# Mutating a nanobody against an Oceanospirillaceae DUF4268 domain-containing protein

Target, a DUF4268 domain-containing protein from Oceanospirillaceae: MVLAEDKKLTVIFRVEPGCLGPEGLSHVDKFCIQALLQLQQIHPEFLKWQVVPRHDKNLAEMGFAINAKILNRDQAKRYMEYLKQDIDAFEMSIFDKIPDLIDQYFGR

Starting nanobody (numbered sequentially, not by an antibody scheme): QLQLVESGGGLVQAGGSLRLSCTASGSPYSDGWFRQGPGKEREFVAVISWFRGRTYYVDSVKGRFTISRDNAKNTLYLQMNSLKSEDTAVYYCAAQEISDGRKVYWGKGTRVTVSS

Structure prediction before any mutation:
Amino acid sequence: MVLAEDKKLTVIFRVEPGCLGPEGLSHVDKFCIQALLQLQQIHPEFLKWQVVPRHDKNLAEMGFAINAKILNRDQAKRYMEYLKQDIDAFEMSIFDKIPDLIDQYFGR
Amino acid sequence: QLQLVESGGGLVQAGGSLRLSCTASGSPYSDGWFRQGPGKEREFVAVISWFRGRTYYVDSVKGRFTISRDNAKNTLYLQMNSLKSEDTAVYYCAAQEISDGRKVYWGKGTRVTVSS
């Protein structure tokens, strides 16, 4: 299913600087740019991506929005189901990729 | 058919520890843990990658929880240390069957209650 841009679900992935090690704050901006290049290839027909540093701990590591409006998880779950996606499987698959993206960033 | 059996939940004092286990039947493997606290939506806790065994934790449990896997026993573990009242939840293991990499299977959950 190919959606118009204003109908695409935005996945907001907020990167915890600590996952990049003790100097994570010095890396997190560049890591977010590199991770976006990889993650934006995932379901571009119905998803948009934002990859940003997680500076506000009150915000979840993974969030969702449509047309700039933040969705709660139940709303995101229902929209994902409309797109034939399981939100839990999706989230787990993304978090499973993060360690490999970190290794790639550091050249290991 | 992949079937998951969780165990190890219980009542524990704040600051205490518990070890959760998830044993899969059949040939596939378990990947991670989720939890659902009272009146809350299910949230991701930890994942361990099949390839290389890399781990990722939600920030609120980092340094306190350890996910691990014993492939010979087809068993996933979650060691939970320094437990806090906000860790009170039903914990679910989640697994992917190798032949069906698009589907996540859930256990029935094991209850963890952390008293203050």

All structures and binding effects here were predicted by computer, and none was measured in a lab.

## Candidate 1: Y56V

In the starting design, binder Tyr56 hydrogen-bonded to target Glu61 and lay against target Phe95, Ile98 and Pro99. Per the model, Y56V probably impaired recognition of the target severely.

The variant could not be placed on the target with confidence, and the start remained the incumbent. Valine is hydrophobic but short and has no hydroxyl, so it likely gave up both the hydrogen bond and much of the ring's packing.

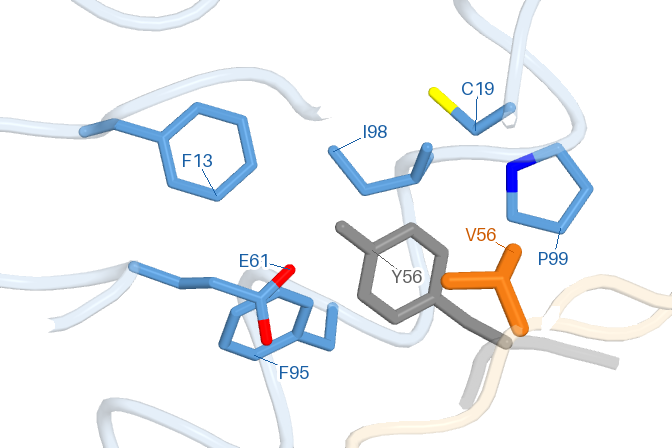
Y56V, with the old side chain in gray, the new one in orange, and target residues including Glu61, Phe95, Ile98 and Pro99 in blue. These views use one predicted model apiece and draw its polar contacts as dashes; some don't hold up in repeat predictions, and the text doesn't count them.

## Candidate 2: R54Q

R54Q replaced a binder arginine that rested on target Pro99 and formed a salt bridge with target Asp103. On a quick pass through the prediction, it seemed to hurt binding badly.

No reliable complex emerged, and the mutation was dropped. Glutamine can donate hydrogen bonds, but it is shorter and neutral, which suggests that reach, positive charge or both mattered here.

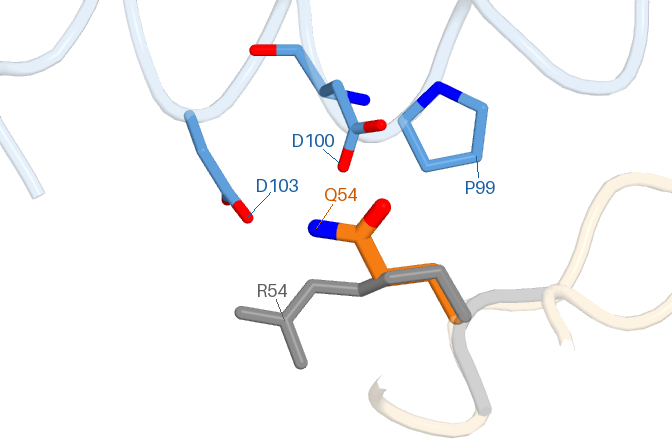
R54Q laid onto the earlier design's pose, near target Pro99, Asp100 and Asp103.

## Candidate 3: V47L

Binder Val47 sat against Met92, Phe95 and Asp96 on a helical stretch of the target. Now, when it came to V47L, predicted binding got much worse.

The model found no convincing placement, so valine stayed. Leucine adds just one carbon, but it also branches farther from the backbone, and a snug site may have had no room for that shape.

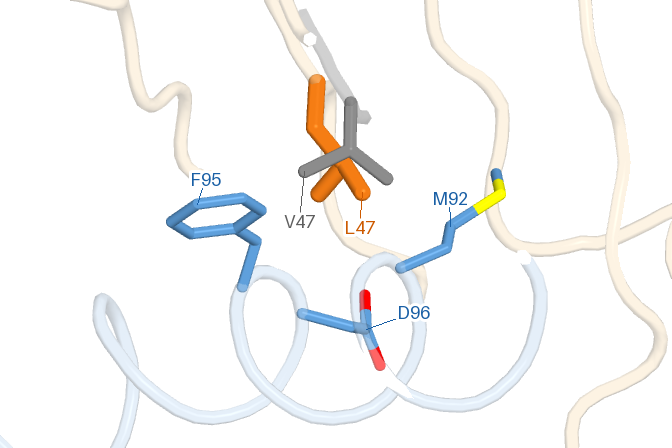
V47L beside target Met92, Phe95 and Asp96.

## Candidate 4: Y56K

Y56K put lysine where the binder's tyrosine had linked target Glu61 with the Phe95, Ile98 and Pro99 patch. Modelled binding of the target after this mutation deteriorated sharply.

There was no trustworthy pose to inspect, and Tyr56 was retained. Lysine could in principle pair with a glutamate, but its thin, flexible chain was probably a poor substitute for a flat ring on a hydrophobic surface.

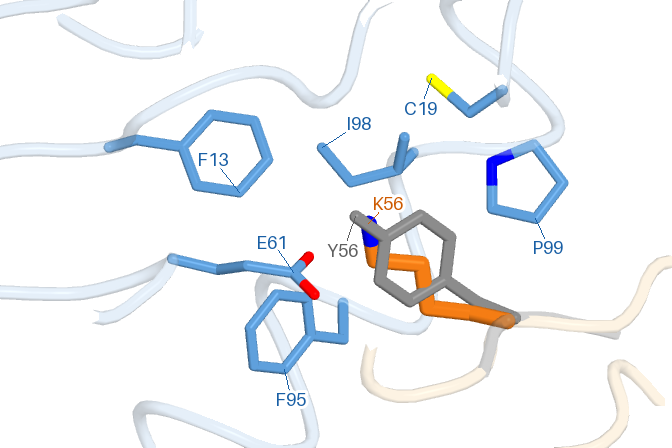
Y56K overlaid on the earlier design's pose, with target residues including Glu61, Phe95, Ile98 and Pro99.

## Candidate 5: V47M

V47M exchanged the binder valine facing target Met92, Phe95 and Asp96 for an unbranched, flexible side chain. For this variant, predicted affinity relative to the incumbent fell steeply.

The bound arrangement became uncertain, and the candidate was set aside. Methionine and leucine are both hydrophobic and both longer than valine, so limited space was the simplest explanation for the pair.

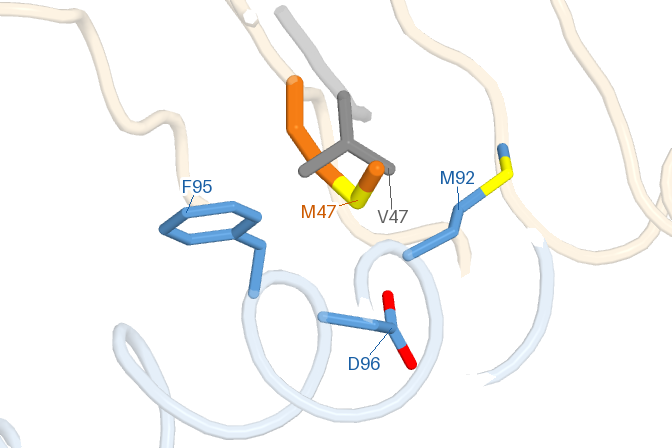
V47M next to target Met92, Phe95 and Asp96.

## Candidate 6: I48K

Binder Ile48 only grazed target Asp96. Per the model, I48K probably left recognition of the target intact.

Lys48 was just as peripheral and made no salt bridge with that aspartate, likely explaining why the charge bought nothing. Elsewhere, binder Lys62 gained a hydrogen bond to the backbone of target Gly18, with no evident net benefit. The incumbent kept Ile48.

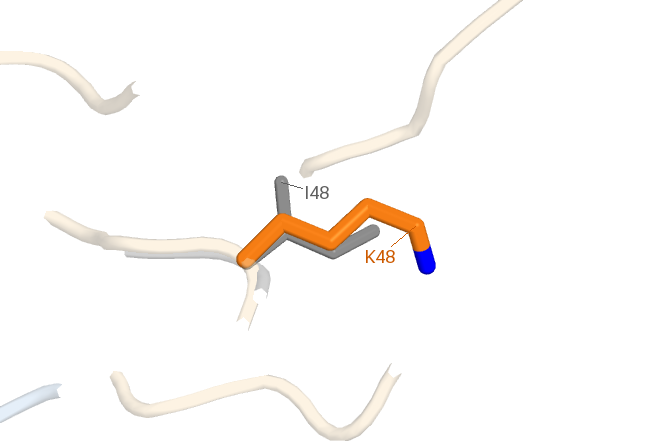
I48K, with no target residue near enough to be drawn.

## Candidate 7: R54Y

R54Y put an aromatic ring in place of the binder arginine that touched target Pro99 and paired with Asp103. At a glance, the prediction was that it hurt binding a great deal.

With no dependable pose, the cause could only be inferred. Tyrosine can stack on proline, but it cannot supply the positive charge that suits an aspartate. Arg54 stayed.

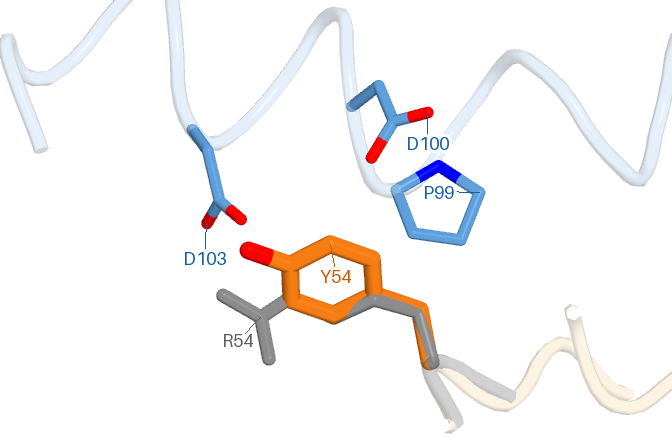
R54Y superimposed on the earlier design's pose, by target Pro99, Asp100 and Asp103.

## Candidate 8: Y56R

Y56R removed the binder tyrosine that bonded to target Glu61 and covered Phe95, Ile98 and Pro99. When it came to this mutation, computed binding got far worse.

The model did not settle on a binding mode, and the incumbent stood. Arginine offers a planar group and hydrogen-bond donors, yet it joined valine and lysine in failing to replace tyrosine. The site apparently preferred a neutral aromatic ring with a polar tip.

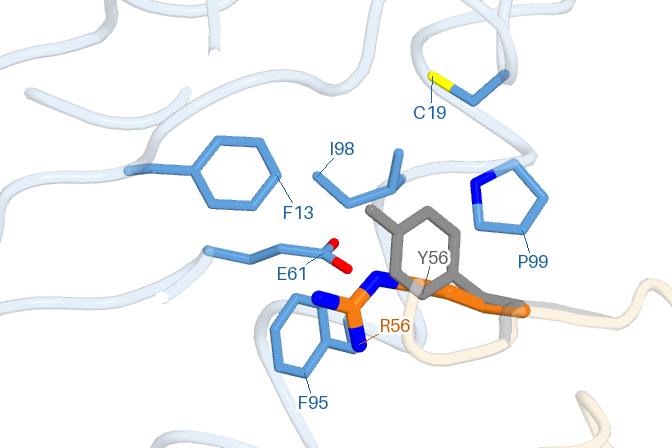
Y56R placed on the earlier design's pose, among target residues including Glu61, Phe95, Ile98 and Pro99.

## Candidate 9: Q96W

Binder Gln96 leaned on target Met92, and Q96W made that side chain much bulkier. Predicted binding of the target afterwards deteriorated heavily.

No credible complex was obtained, so the mutation was discarded. Aromatic rings often pair well with methionine, but they need room, and the indole may have crowded the target helix or neighboring binder residues.

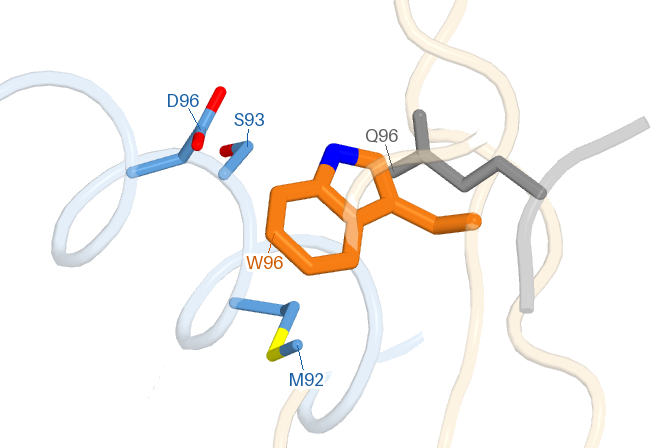
Binder mutation Q96W near target Met92, Ser93 and Asp96.

## Candidate 10: D31M

Binder Asp31 made only glancing contact with target Met92. For the D31M variant, predicted affinity relative to the incumbent rose, and it became the new incumbent.

Met31 also did little more than brush that methionine, so direct contacts did not explain the gain. One possibility is that removing a negative charge eased the approach to an acidic target face carrying Asp88, Glu91, Asp96 and Asp100.

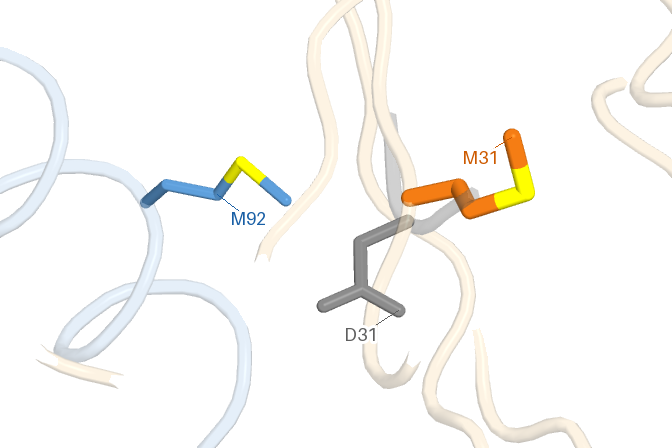
D31M alongside target Met92.

## Candidate 11: G32A

On the D31M background, G32A added a methyl group to binder Gly32, which scarcely reached target Met92. According to the model, recognition of the target probably stayed about the same.

Ala32 now packed against that methionine. However, binder Arg42 lost a backbone hydrogen bond with target Arg73, and binder Phe44 lost its packing against target Glu91. The gain and losses may have cancelled, and G32A was not carried forward.

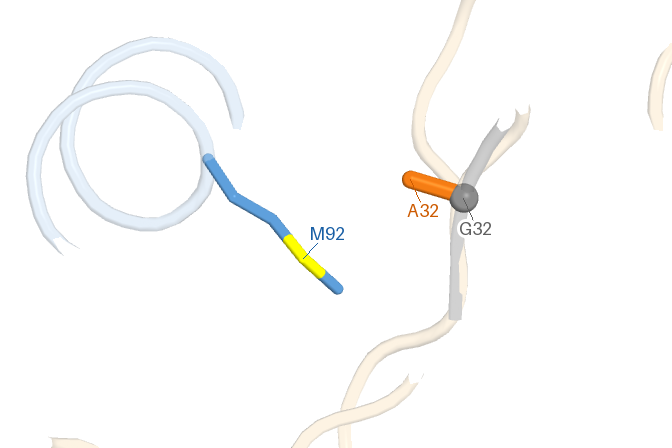
G32A facing target Met92.

## Candidate 12: R54Y on the D31M background

R54Y came up again, now in an incumbent carrying Met31, where binder Arg54 still met target Pro99 and formed its salt bridge with Asp103. On a quick read of the prediction, it seemed to hurt binding.

This time the contacts could be examined: Tyr54 lay against target Pro99 and Asp100 and hydrogen-bonded to Asp103. Extra packing and a neutral hydrogen bond apparently did not repay the lost charge pair, a reading that also fit R54Q. Arginine was kept.

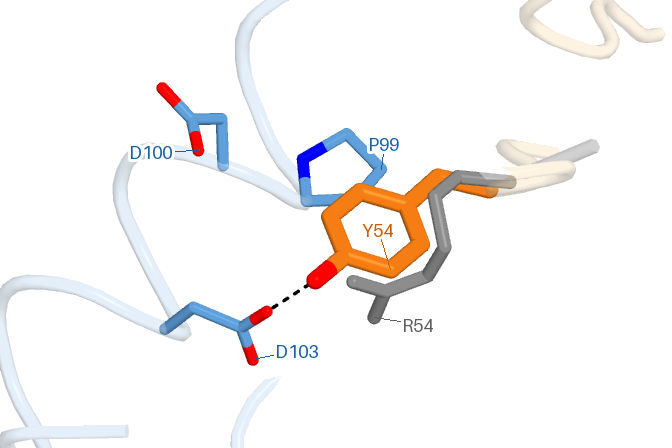
R54Y with target Pro99, Asp100 and Asp103.

## Candidate 13: V104F

Binder Val104 rested against target Ala89. Now, with V104F, modelled binding to the target got better, making D31M/V104F the incumbent.

Phe104 spread across target Asp88, Ala89 and Met92, and binder Phe44 also picked up packing with Met92. Binder Ser30 lost a hydrogen bond to target Asp96, and binder Arg42 lost its backbone hydrogen bond with target Arg73. The broader coverage of the helix likely outweighed those losses, with the ring reaching surface that valine could not.

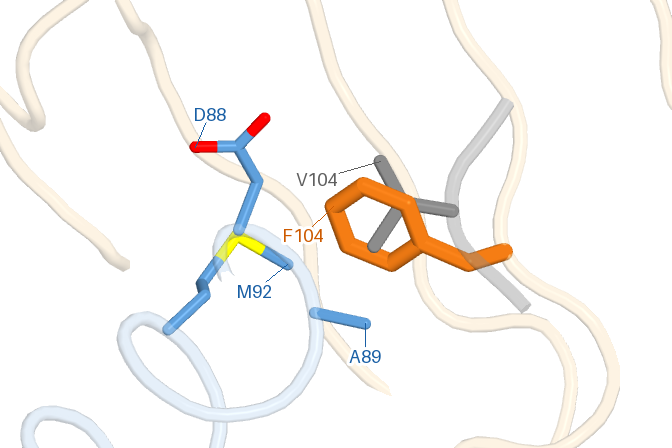
V104F against target Asp88, Ala89 and Met92.

## Candidate 14: G32R

G32R introduced a long, charged side chain at binder Gly32, which was in marginal contact with target Met92. Computed binding after the mutation deteriorated drastically.

The variant had no well-defined position on the target and was dropped. Since alanine had been tolerated here, arginine was probably too large, or its charge was poorly placed beside the methionine. An acidic target need not welcome a positive residue everywhere.

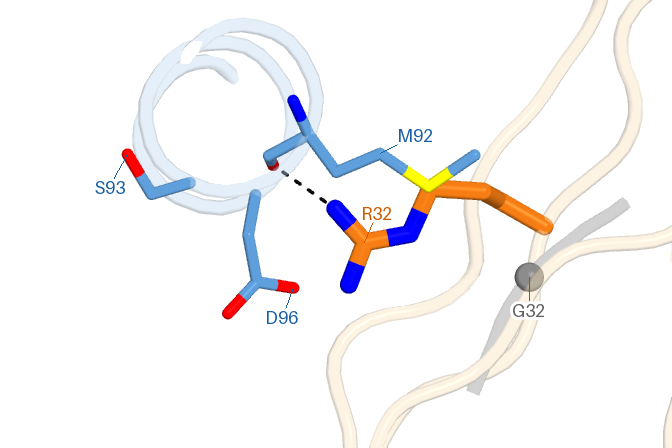
G32R near target Met92, Ser93 and Asp96.

## Candidate 15: V47T

V47T swapped a methyl for a hydroxyl on the binder valine nestled against target Met92, Phe95 and Asp96. For this variant, expected affinity relative to the incumbent fell.

Thr47 kept the same neighbors and even added a hydrogen bond to target Asp96. Its valine-like shape may explain why the loss was milder than with leucine or methionine, while stripping water from its hydroxyl probably cost more than the new bond returned. Val47 remained.

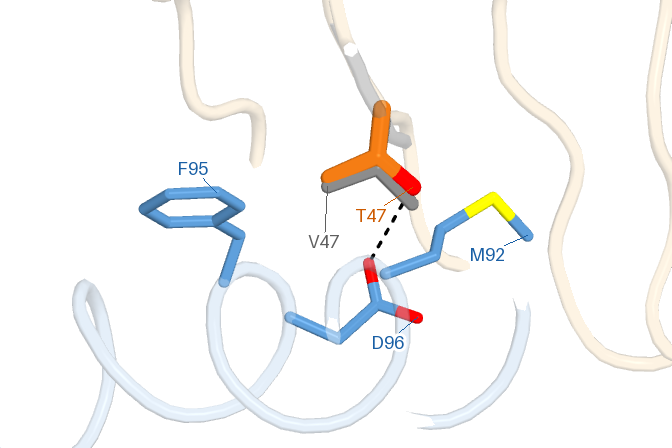
V47T amid target Met92, Phe95 and Asp96.

## Candidate 16: Y29F

Y29F removed the hydroxyl from binder Tyr29, which only skimmed target Asp96. Per the model, it probably left recognition of the target unchanged.

Phe29 remained at the fringe, suggesting that the hydroxyl had contributed little. Elsewhere, binder Lys62 gained a hydrogen bond to the backbone of target Gly18, and binder Glu41 no longer sat close to the like-charged target Asp74. These shifts brought no clear advantage, and Y29F was not adopted.

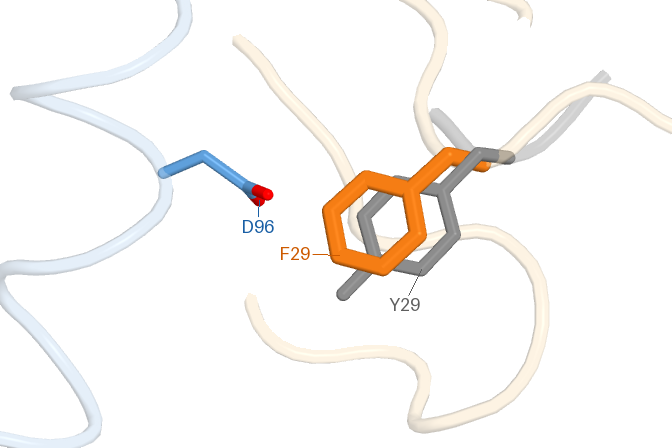
Y29F beside target Asp96.

## Candidate 17: S49Y

Binder Ser49 was in light contact with target Asp96. A quick pass on S49Y suggested a large loss of predicted binding.

The model could not position this variant reliably, so serine stayed. A small residue with little contact does not necessarily have empty space around it, and tyrosine may have collided with the target helix.

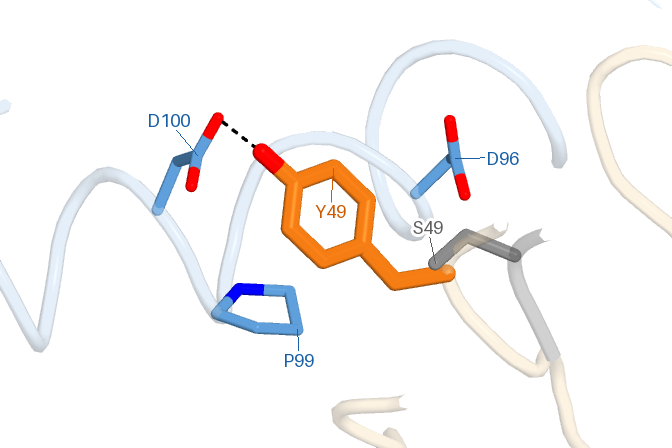
S49Y near target Asp96, Pro99 and Asp100.

## Candidate 18: Q96S

In the incumbent, binder Gln96 only brushed target Ala89, Met92 and Ser93. When it came to Q96S, predicted binding got better, and the mutation was kept.

Ser96 retained just a faint contact with target Met92, so no new interaction accounted for the result. A smaller side chain may have relieved crowding or let its neighbors settle against the helix, which would also fit the loss with tryptophan.

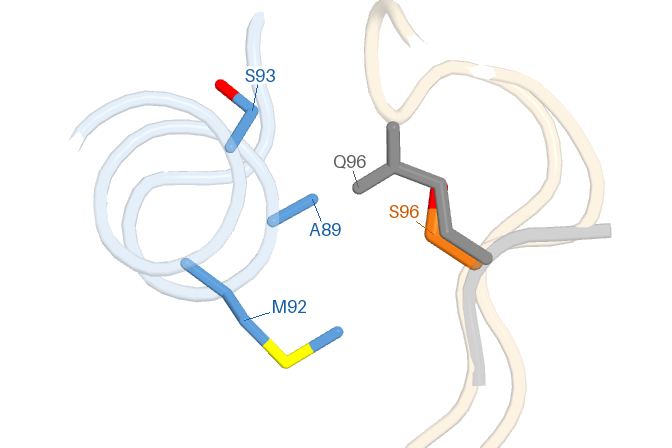
Binder mutation Q96S by target Ala89, Met92 and Ser93.

## D31M/Q96S/V104F and what the target wants

The best design of the series carried D31M/Q96S/V104F and was predicted to bind far better than the start, with a confidently modelled interface.

Its sequence: QLQLVESGGGLVQAGGSLRLSCTASGSPYSMGWFRQGPGKEREFVAVISWFRGRTYYVDSVKGRFTISRDNAKNTLYLQMNSLKSEDTAVYYCAASEISDGRKFYWGKGTRVTVSS

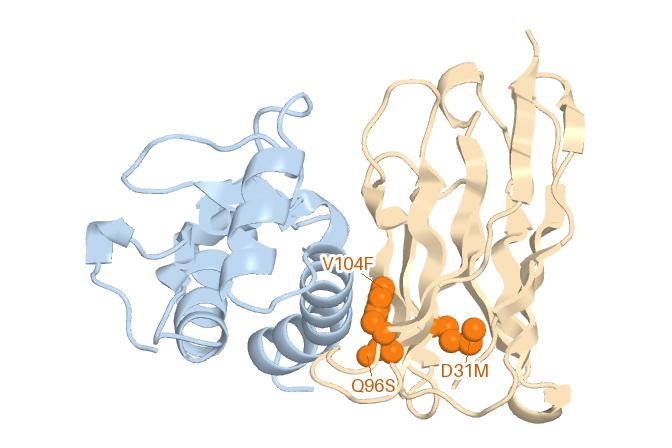
The whole final complex, with the target in pale blue, the binder in pale orange, and the side chains changed by D31M/Q96S/V104F as orange spheres.

The predictions favored hydrophobic coverage of the target's helical surface from Asp88 to Pro99, especially Met92 and Phe95. On the binder, Phe34, Phe44, Phe104 and Trp106 supplied aromatic packing, with phenylalanine preferred to valine at 104. Position 47 called for a compact, nonpolar valine. Position 56 called for tyrosine, which covered target Phe95, Ile98 and Pro99 while bonding to Glu61.

Around that core, the favored design matched charges. Binder Arg54 paired with target Asp103, and neither neutral replacement was as good. Binder Arg42 and Arg52 paired with target Asp88 and Asp100, respectively, and binder Asp59 with target Arg54 and Lys57, although no mutation tested those pairs. At binder position 31, methionine was preferred to aspartate.

The predictions also favored keeping several binder positions small: glycine or alanine at 32, serine at 96, and serine at 49, where it hydrogen-bonded to target Asp96 in the final complex. They argued against adding bulk at those sites, making position 47 longer or more polar, and giving up the charge at 54 or the tyrosine at 56.